Mutating a nanobody against a Limoniibacter endophyticus surface antigen

The target is a surface antigen domain-containing protein from Limoniibacter endophyticus.

Target sequence: MSVMGSAKQPPVDTDVRTGAVVSSSPAVDSAASSDMFTIRNAVTSTDLEQAAVQPLAWANAETGSRGIIEKIQQYEEQNRLCRKFEVLRESYKGVAMFDGDACVANNGEWMVRRFEQR

Starting nanobody, numbered sequentially along its chain: QVQLQESGGGLVQAGGSLRLSCAASERISSFKVMGWFRQGPGKEREFAAAIYWILDSTYYADSVKGRFTISRDNDKNTVYLQMNSLKPDDTAVYYCAATKELISQSDLKPSGFAYWGQGTQVTVSS

Here is the predicted structure of the unmutated complex.
Amino acid sequence: MSVMGSAKQPPVDTDVRTGAVVSSSPAVDSAASSDMFTIRNAVTSTDLEQAAVQPLAWANAETGSRGIIEKIQQYEEQNRLCRKFEVLRESYKGVAMFDGDACVANNGEWMVRRFEQR
Amino acid sequence: QVQLQESGGGLVQAGGSLRLSCAASERISSFKVMGWFRQGPGKEREFAAAIYWILDSTYYADSVKGRFTISRDNDKNTVYLQMNSLKPDDTAVYYCAATKELISQSDLKPSGFAYWGQGTQVTVSS
Repeated sequence: MSVMGSAKQPPVDTDVRTGAVVSSSPAVDSAASSDMFTIRNAVTSTDLEQAAVQPLAWANAETGSRGIIEKIQQYEEQNRLCRKFEVLRESYKGVAMFDGDACVANNGEWMVRRFEQR
Repeated sequence: QVQLQESGGGLVQAGGSLRLSCAASERISSFKVMGWFRQGPGKEREFAAAIYWILDSTYYADSVKGRFTISRDNDKNTVYLQMNSLKPDDTAVYYCAATKELISQSDLKPSGFAYWGQGTQVTVSS
């Protein structure tokens, strides 16, 4: 996931854009991957008390996508801290809803486990 | 219970304009998406326009793009549909609809909306 390149940034040369199916490949386009990291960072840095009373807005300047994160719930699984959430993603292709889940890995970083379009 | 009430329908000549209004019994900010649907004679109810509350983004059916504009006025608690360059094929009952759930663009169809008005007739004569 670290090399999901932005579609708008030369000189990132990933042929994976041809594949809705990955390939290397990544069915996932690089804009959606860049958006996923932006969303992960917003979800993991937010104050849960504030997120409980209002939607969390997000925007990715690299892709031009933006949207709303809602229903952030924190829980534990196998002694790992996790957050699940719902995302509205508005991109140049339109608006779609995603379900997401991220947990703290052994190295202390948040890792997205699930980011699936409804 | 949530109530939506349309107004502004009527008879208009082709090429003319109408503005429909939809008033809600609760704050329109309590909805995530509001929109307009229409049902012409002998046809199924079809999507016309929607507005997403927080993003203030608007989406339109191809058949009305460039002619119809959805908008809102929070102070008047009302959503509007401005209809310009009307054609006889625009003749339909127009319904205001709303949902409290965020939905994808592919769910901009009758099953994606929980609340409905009773409809207002728009008739466009040749």

None of these binders has been made or tested; all structures and binding outcomes are predictions.

Problem 1. If you tried L55M and D107E in the binder, what outcome would you anticipate?

Solution. A predicted decline. Binder L55, in CDR2, hydrogen-bonds through its backbone to target R66 and rests against target G67, I68, L88 and E90. Methionine keeps the bond but loses G67 and I68, suggesting a poorer fit. CDR3 position 107 makes no lasting contact either way, but binder E101 loses its salt bridge to target K71. Neither mutation is kept.

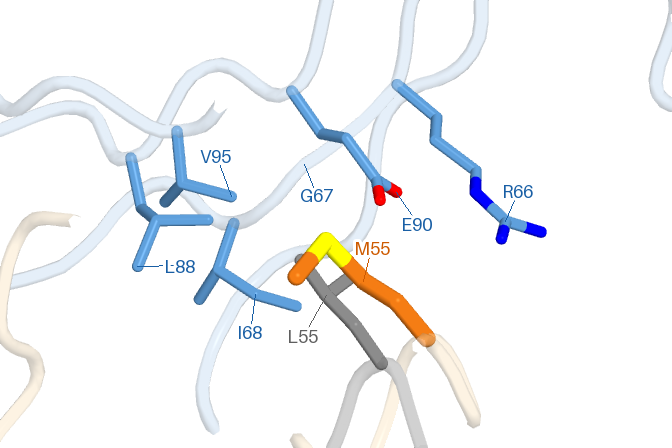
L55M beside target R66, I68, L88 and E90, with the old side chain gray, the new one orange and target residues blue. These views use one predicted model apiece and draw its polar contacts as dashes; the text goes by what most predictions agree on, which may be fewer bonds.

Problem 2. What's the verdict on K32S, L55H and Y59R?

Solution. Unfavourable, with much weaker predicted binding and no reliable placement on the target. Serine cannot form the salt bridge from CDR1's K32 to target E70, histidine makes a packing position more polar, and arginine replaces a CDR2 tyrosine that touches target E90 and V95. Their effects cannot be separated, and the starting design stays.

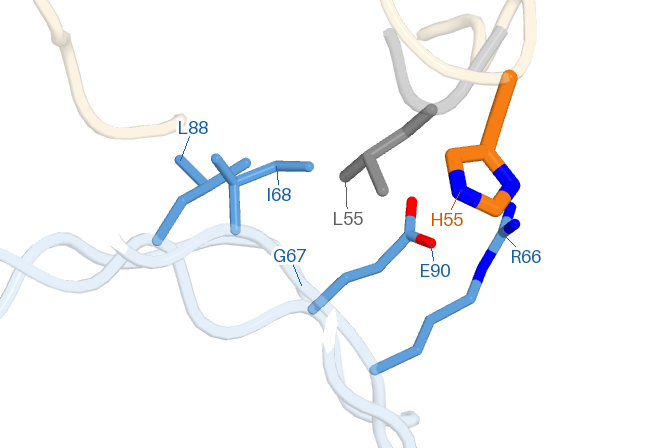
L55H, overlaid on the earlier pose, near target R66, I68 and L88.

Problem 3. Is the Y59E, I103V variant a weaker or stronger partner for the target?

Solution. Much weaker, the prediction suggests, so it is dropped. Binder Y59 hydrogen-bonds to target E90 and lies against target V95, while I103 in CDR3 only grazes target L88 and M97. The new contacts are uncertain, but a glutamate beside E90 plausibly trades a hydrogen bond for charge repulsion.

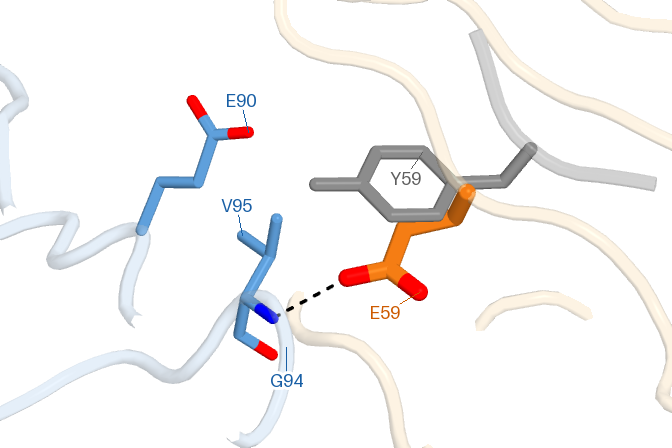
Y59E with target E90, G94 and V95.

Problem 4. Characterise the binding outcome of Y52P, I54W and L102F.

Solution. Severely impaired predicted binding, with no dependable complex. All three original residues pack against the target: CDR2's Y52 against L88 and V95, its neighbour I54 against P55 and I68, and CDR3's L102 against I68, E70, L88 and M97. Proline may distort the loop, and the larger rings may crowd the interface. None is retained.

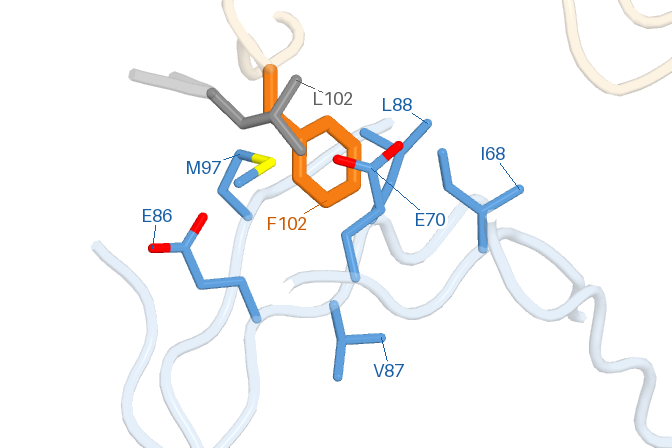
L102F among target I68, E70, L88 and M97.

Problem 5. Verdict on K32L with Y52F?

Solution. Predicted to be highly detrimental, so the starting design stands. Leucine removes the charge that pairs with target E70. Phenylalanine keeps the ring that meets target L88 and V95 but lacks the hydroxyl. The lost salt bridge is a plausible cause, although the variant's placement is uncertain and neither mutation is tried alone.

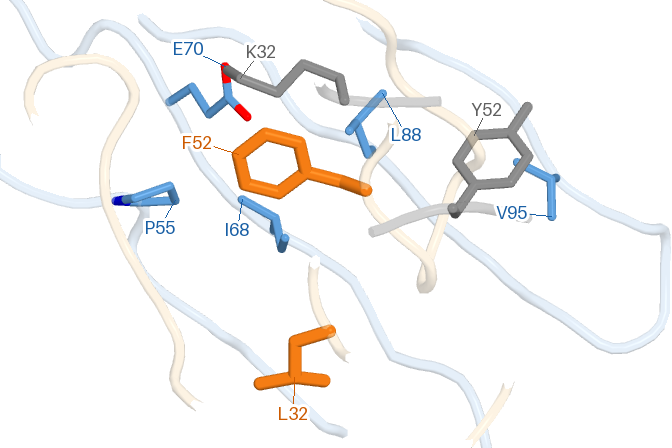
Y52F and K32L with target E70, L88 and V95.

Problem 6. What would you expect from Y59R together with I103M?

Solution. A predicted improvement, making this the best design so far. Arginine gives up tyrosine's hydrogen bond and only brushes target E90, G94 and V95, though its charge may suit E90. Methionine adds target V95 to isoleucine's light contacts with L88 and M97, and binder Q105 gains packing against target G94. These small changes do not clearly explain the gain.

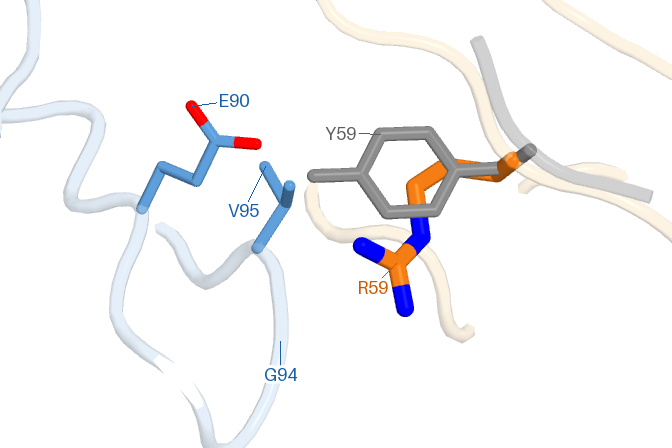
Y59R beside target E90, G94 and V95.

Problem 7. What's the verdict on adding I54K, L55T and S104D?

Solution. Unfavourable: predicted binding falls sharply, and no convincing complex emerges. Binder I54 and L55 cover a largely nonpolar patch including target P55, I68 and L88, which probably suits lysine and threonine poorly. In CDR3, S104 touches target A96 and hydrogen-bonds to the backbone of target M97, a bond aspartate may not reproduce. All three are discarded.

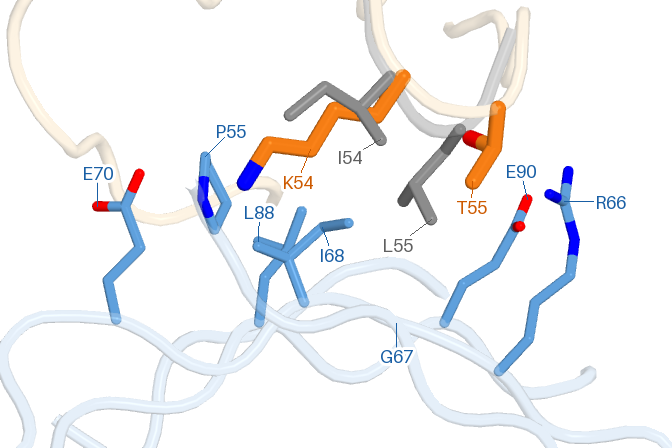
L55T and I54K, overlaid on the earlier pose, near target P55, R66, I68 and L88.

Problem 8. Does S57D with R59Y make a weaker or stronger partner?

Solution. Far weaker by prediction, with an unresolved binding mode, so the pair is rejected. Binder S57, in CDR2, hydrogen-bonds to target E90, and aspartate would bring two negative charges together. Since R59Y restores a tyrosine that contacts E90 in the starting design, S57D is the likelier cause, though it is not isolated.

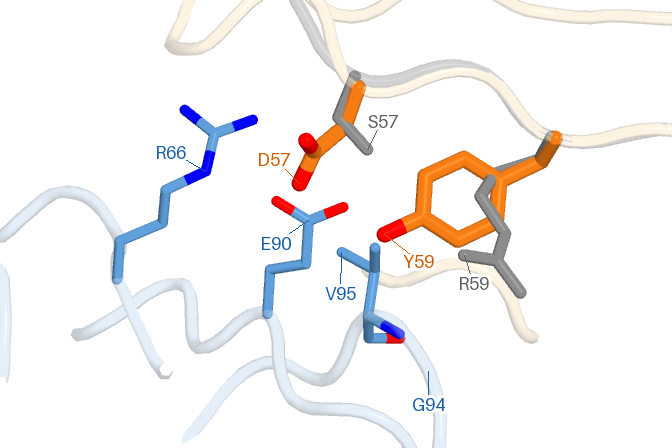
R59Y and S57D, overlaid on the earlier pose, with target R66, E90 and V95.

Problem 9. Characterise the binding outcome of L55T and R59D.

Solution. Greatly impaired predicted binding, and neither is kept. Threonine offers less nonpolar surface than leucine to target I68 and L88, while aspartate reverses the charge near target E90. The new contacts cannot be trusted, but the result echoes the Y59E and S57D variants, suggesting that acids are unwelcome here.

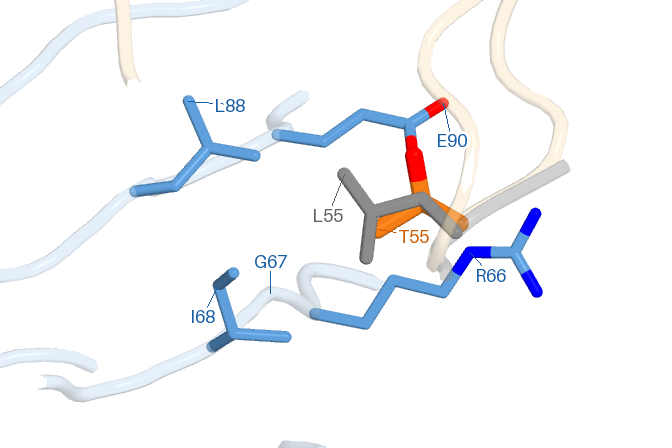
L55T among target R66, I68, L88 and E90.

Problem 10. Verdict on L102N?

Solution. Beneficial in the prediction, and it joins the best design so far. Leucine lies against target I68, E70, L88 and M97. Asparagine loses I68 but keeps L88 and M97, and now hydrogen-bonds to E70. This mutation comes alone and earns the credit, probably because an amide is a better neighbour for a carboxylate than a hydrocarbon is.

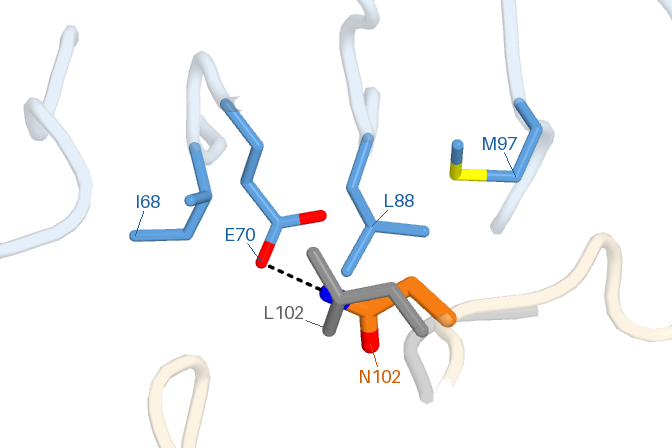
L102N with target I68, E70, L88 and M97.

Problem 11. If you tried N102Q and S104L, what would you anticipate?

Solution. A steep predicted decline, with no credible bound arrangement. Glutamine keeps the amide, but its extra carbon may misplace it relative to target E70. Leucine replaces the small serine that hydrogen-bonds to the backbone of target M97 and may crowd target A96. The binder keeps N102 and S104.

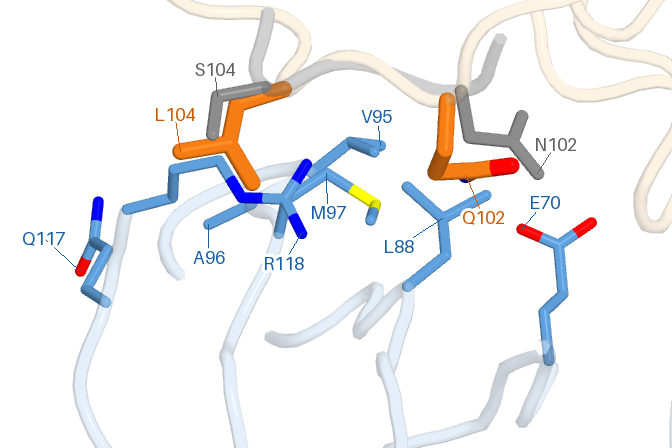
S104L and N102Q, overlaid on the earlier pose, near target E70, A96 and M97.

Problem 12. What's the verdict on Y52I with L55I?

Solution. Unfavourable, with much weaker computed binding, so both are dropped. Binder Y52 and L55 both meet target L88, with Y52 also reaching target V95 and L55 target G67. The variant cannot be placed reliably, but isoleucine branches close to the backbone and may fit differently. Hydrophobicity alone seems insufficient.

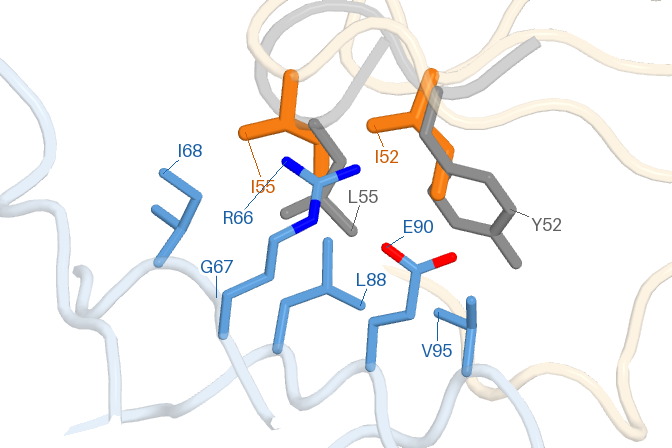
L55I and Y52I, overlaid on the earlier pose, with target G67, L88 and V95.

Problem 13. Is the N102T, M103I variant a weaker or stronger partner?

Solution. Much weaker, according to the prediction, and it is set aside. Threonine preserves the hydrogen bond to target E70 and the packing against target L88 and M97, while isoleucine makes the same faint contacts as methionine. Binder Q105 gains packing against target V95, but S104 loses its bond to the backbone of target M97. That loss may matter, though the contacts hardly explain so large a drop.

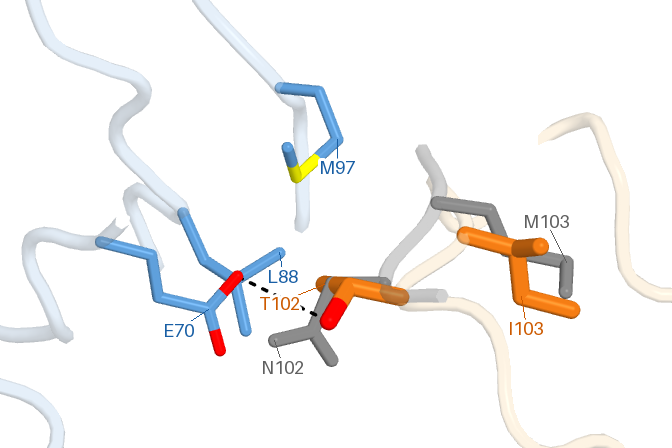
N102T and M103I beside target E70, L88 and M97.

Problem 14. Characterise the binding outcome of W53I, R59Y and T99V.

Solution. Improved predicted binding, and all three enter the best design so far. Binder R59, which by now forms a salt bridge with target E90, yields to a tyrosine that hydrogen-bonds to E90 and leans on target V95. Binder L55 gains packing against target R66 and E90, and S57 gains a hydrogen bond to R66, while Q105 loses contact with target G94. Positions 53 in CDR2 and 99 in CDR3 have no persistent target contact before or after. They may help shape the loops, but no single mutation can be credited.

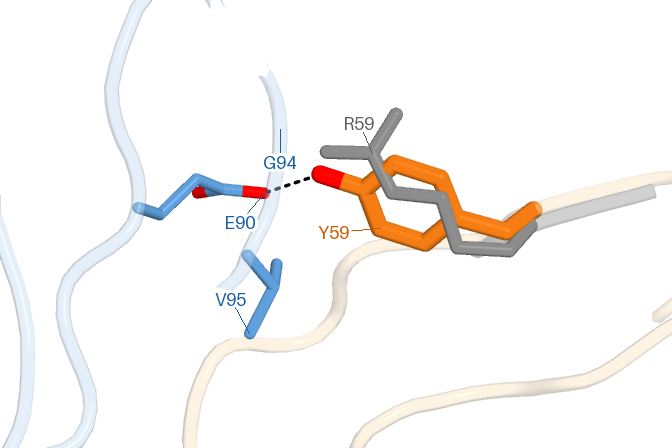
R59Y with target E90, G94 and V95.

Problem 15. Verdict on Y59T with E101D?

Solution. Detrimental to predicted binding, so neither is kept. Threonine loses tyrosine's contacts with target E90 and V95. In CDR3, aspartate escapes the like charge of target E86 but also loses the salt bridge to target K71. Both side chains seem too short to reach their partners. Binder I54 also loses packing against target P55, as does L55 against target R66 and E90.

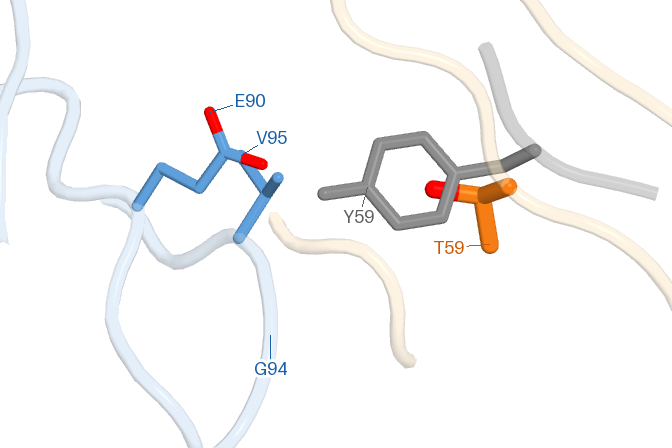
Y59T near target E90, G94 and V95.

Problem 16. What outcome would you anticipate from S57Y?

Solution. A large predicted decline, so serine stays. Its hydroxyl hydrogen-bonds to both target R66 and E90, whereas tyrosine finds no stable contact. The binder shifts on the target, with L55 losing target E90 and Y59 losing both E90 and V95. Tyrosine also has a hydroxyl, but its ring is probably too bulky for this site.

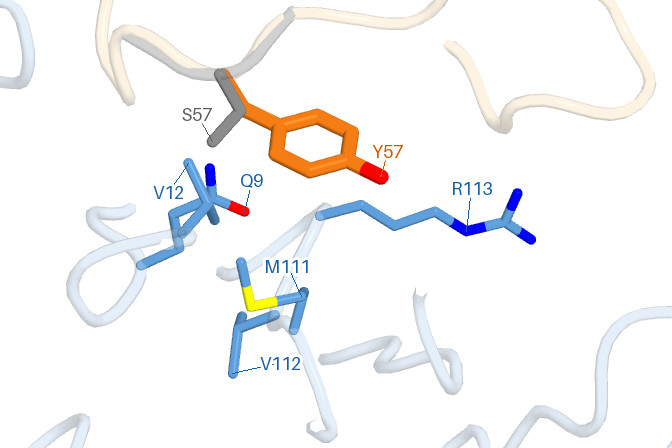
S57Y, with the earlier binder overlaid on the variant's pose, and target Q9, V12, M111, V112 and R113.

The best design overall is the variant from Problem 14. It differs from the start by W53I, T99V, L102N and I103M, position 59 having returned to tyrosine. It is predicted to bind far better than the starting design, with a confidently modelled interface.

Its sequence: QVQLQESGGGLVQAGGSLRLSCAASERISSFKVMGWFRQGPGKEREFAAAIYIILDSTYYADSVKGRFTISRDNDKNTVYLQMNSLKPDDTAVYYCAAVKENMSQSDLKPSGFAYWGQGTQVTVSS

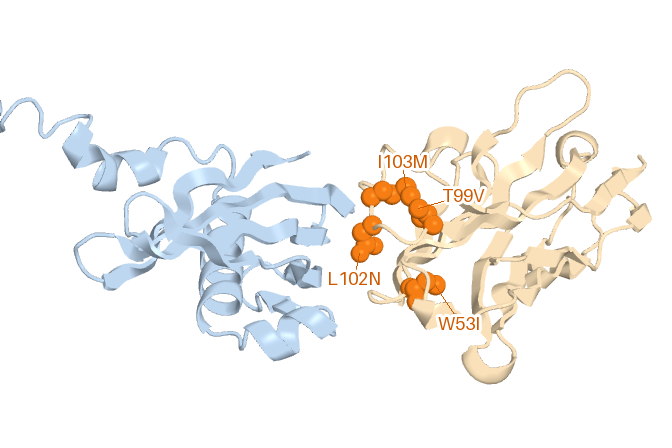
The whole final complex, with the target pale blue, the binder pale orange and side chains that differ from the start as orange spheres.

The predictions favour a binder that covers the target's nonpolar strand residues I68, L88, V95 and M97 while offering polar partners to the charges around them. In CDR2, that means Y52, I54 and L55 for packing, a small serine at 57 to bridge target R66 and E90, and tyrosine at 59, where arginine is also accommodated.

In CDR3, the clearest preference is for asparagine over leucine at 102, facing target E70. Binder S104 and Q105 hydrogen-bond to the target backbone at M97 and V95, and E101 is long enough to reach target K71. From CDR1, K32 supplies a positive charge for target E70.

The predictions argue against bulk at binder position 57. They also disfavour acids at 57 or 59, replacing the CDR2 packing residues, removing the charge at 32, shortening E101 and enlarging S104, although these lessons come from combined mutations and are less certain.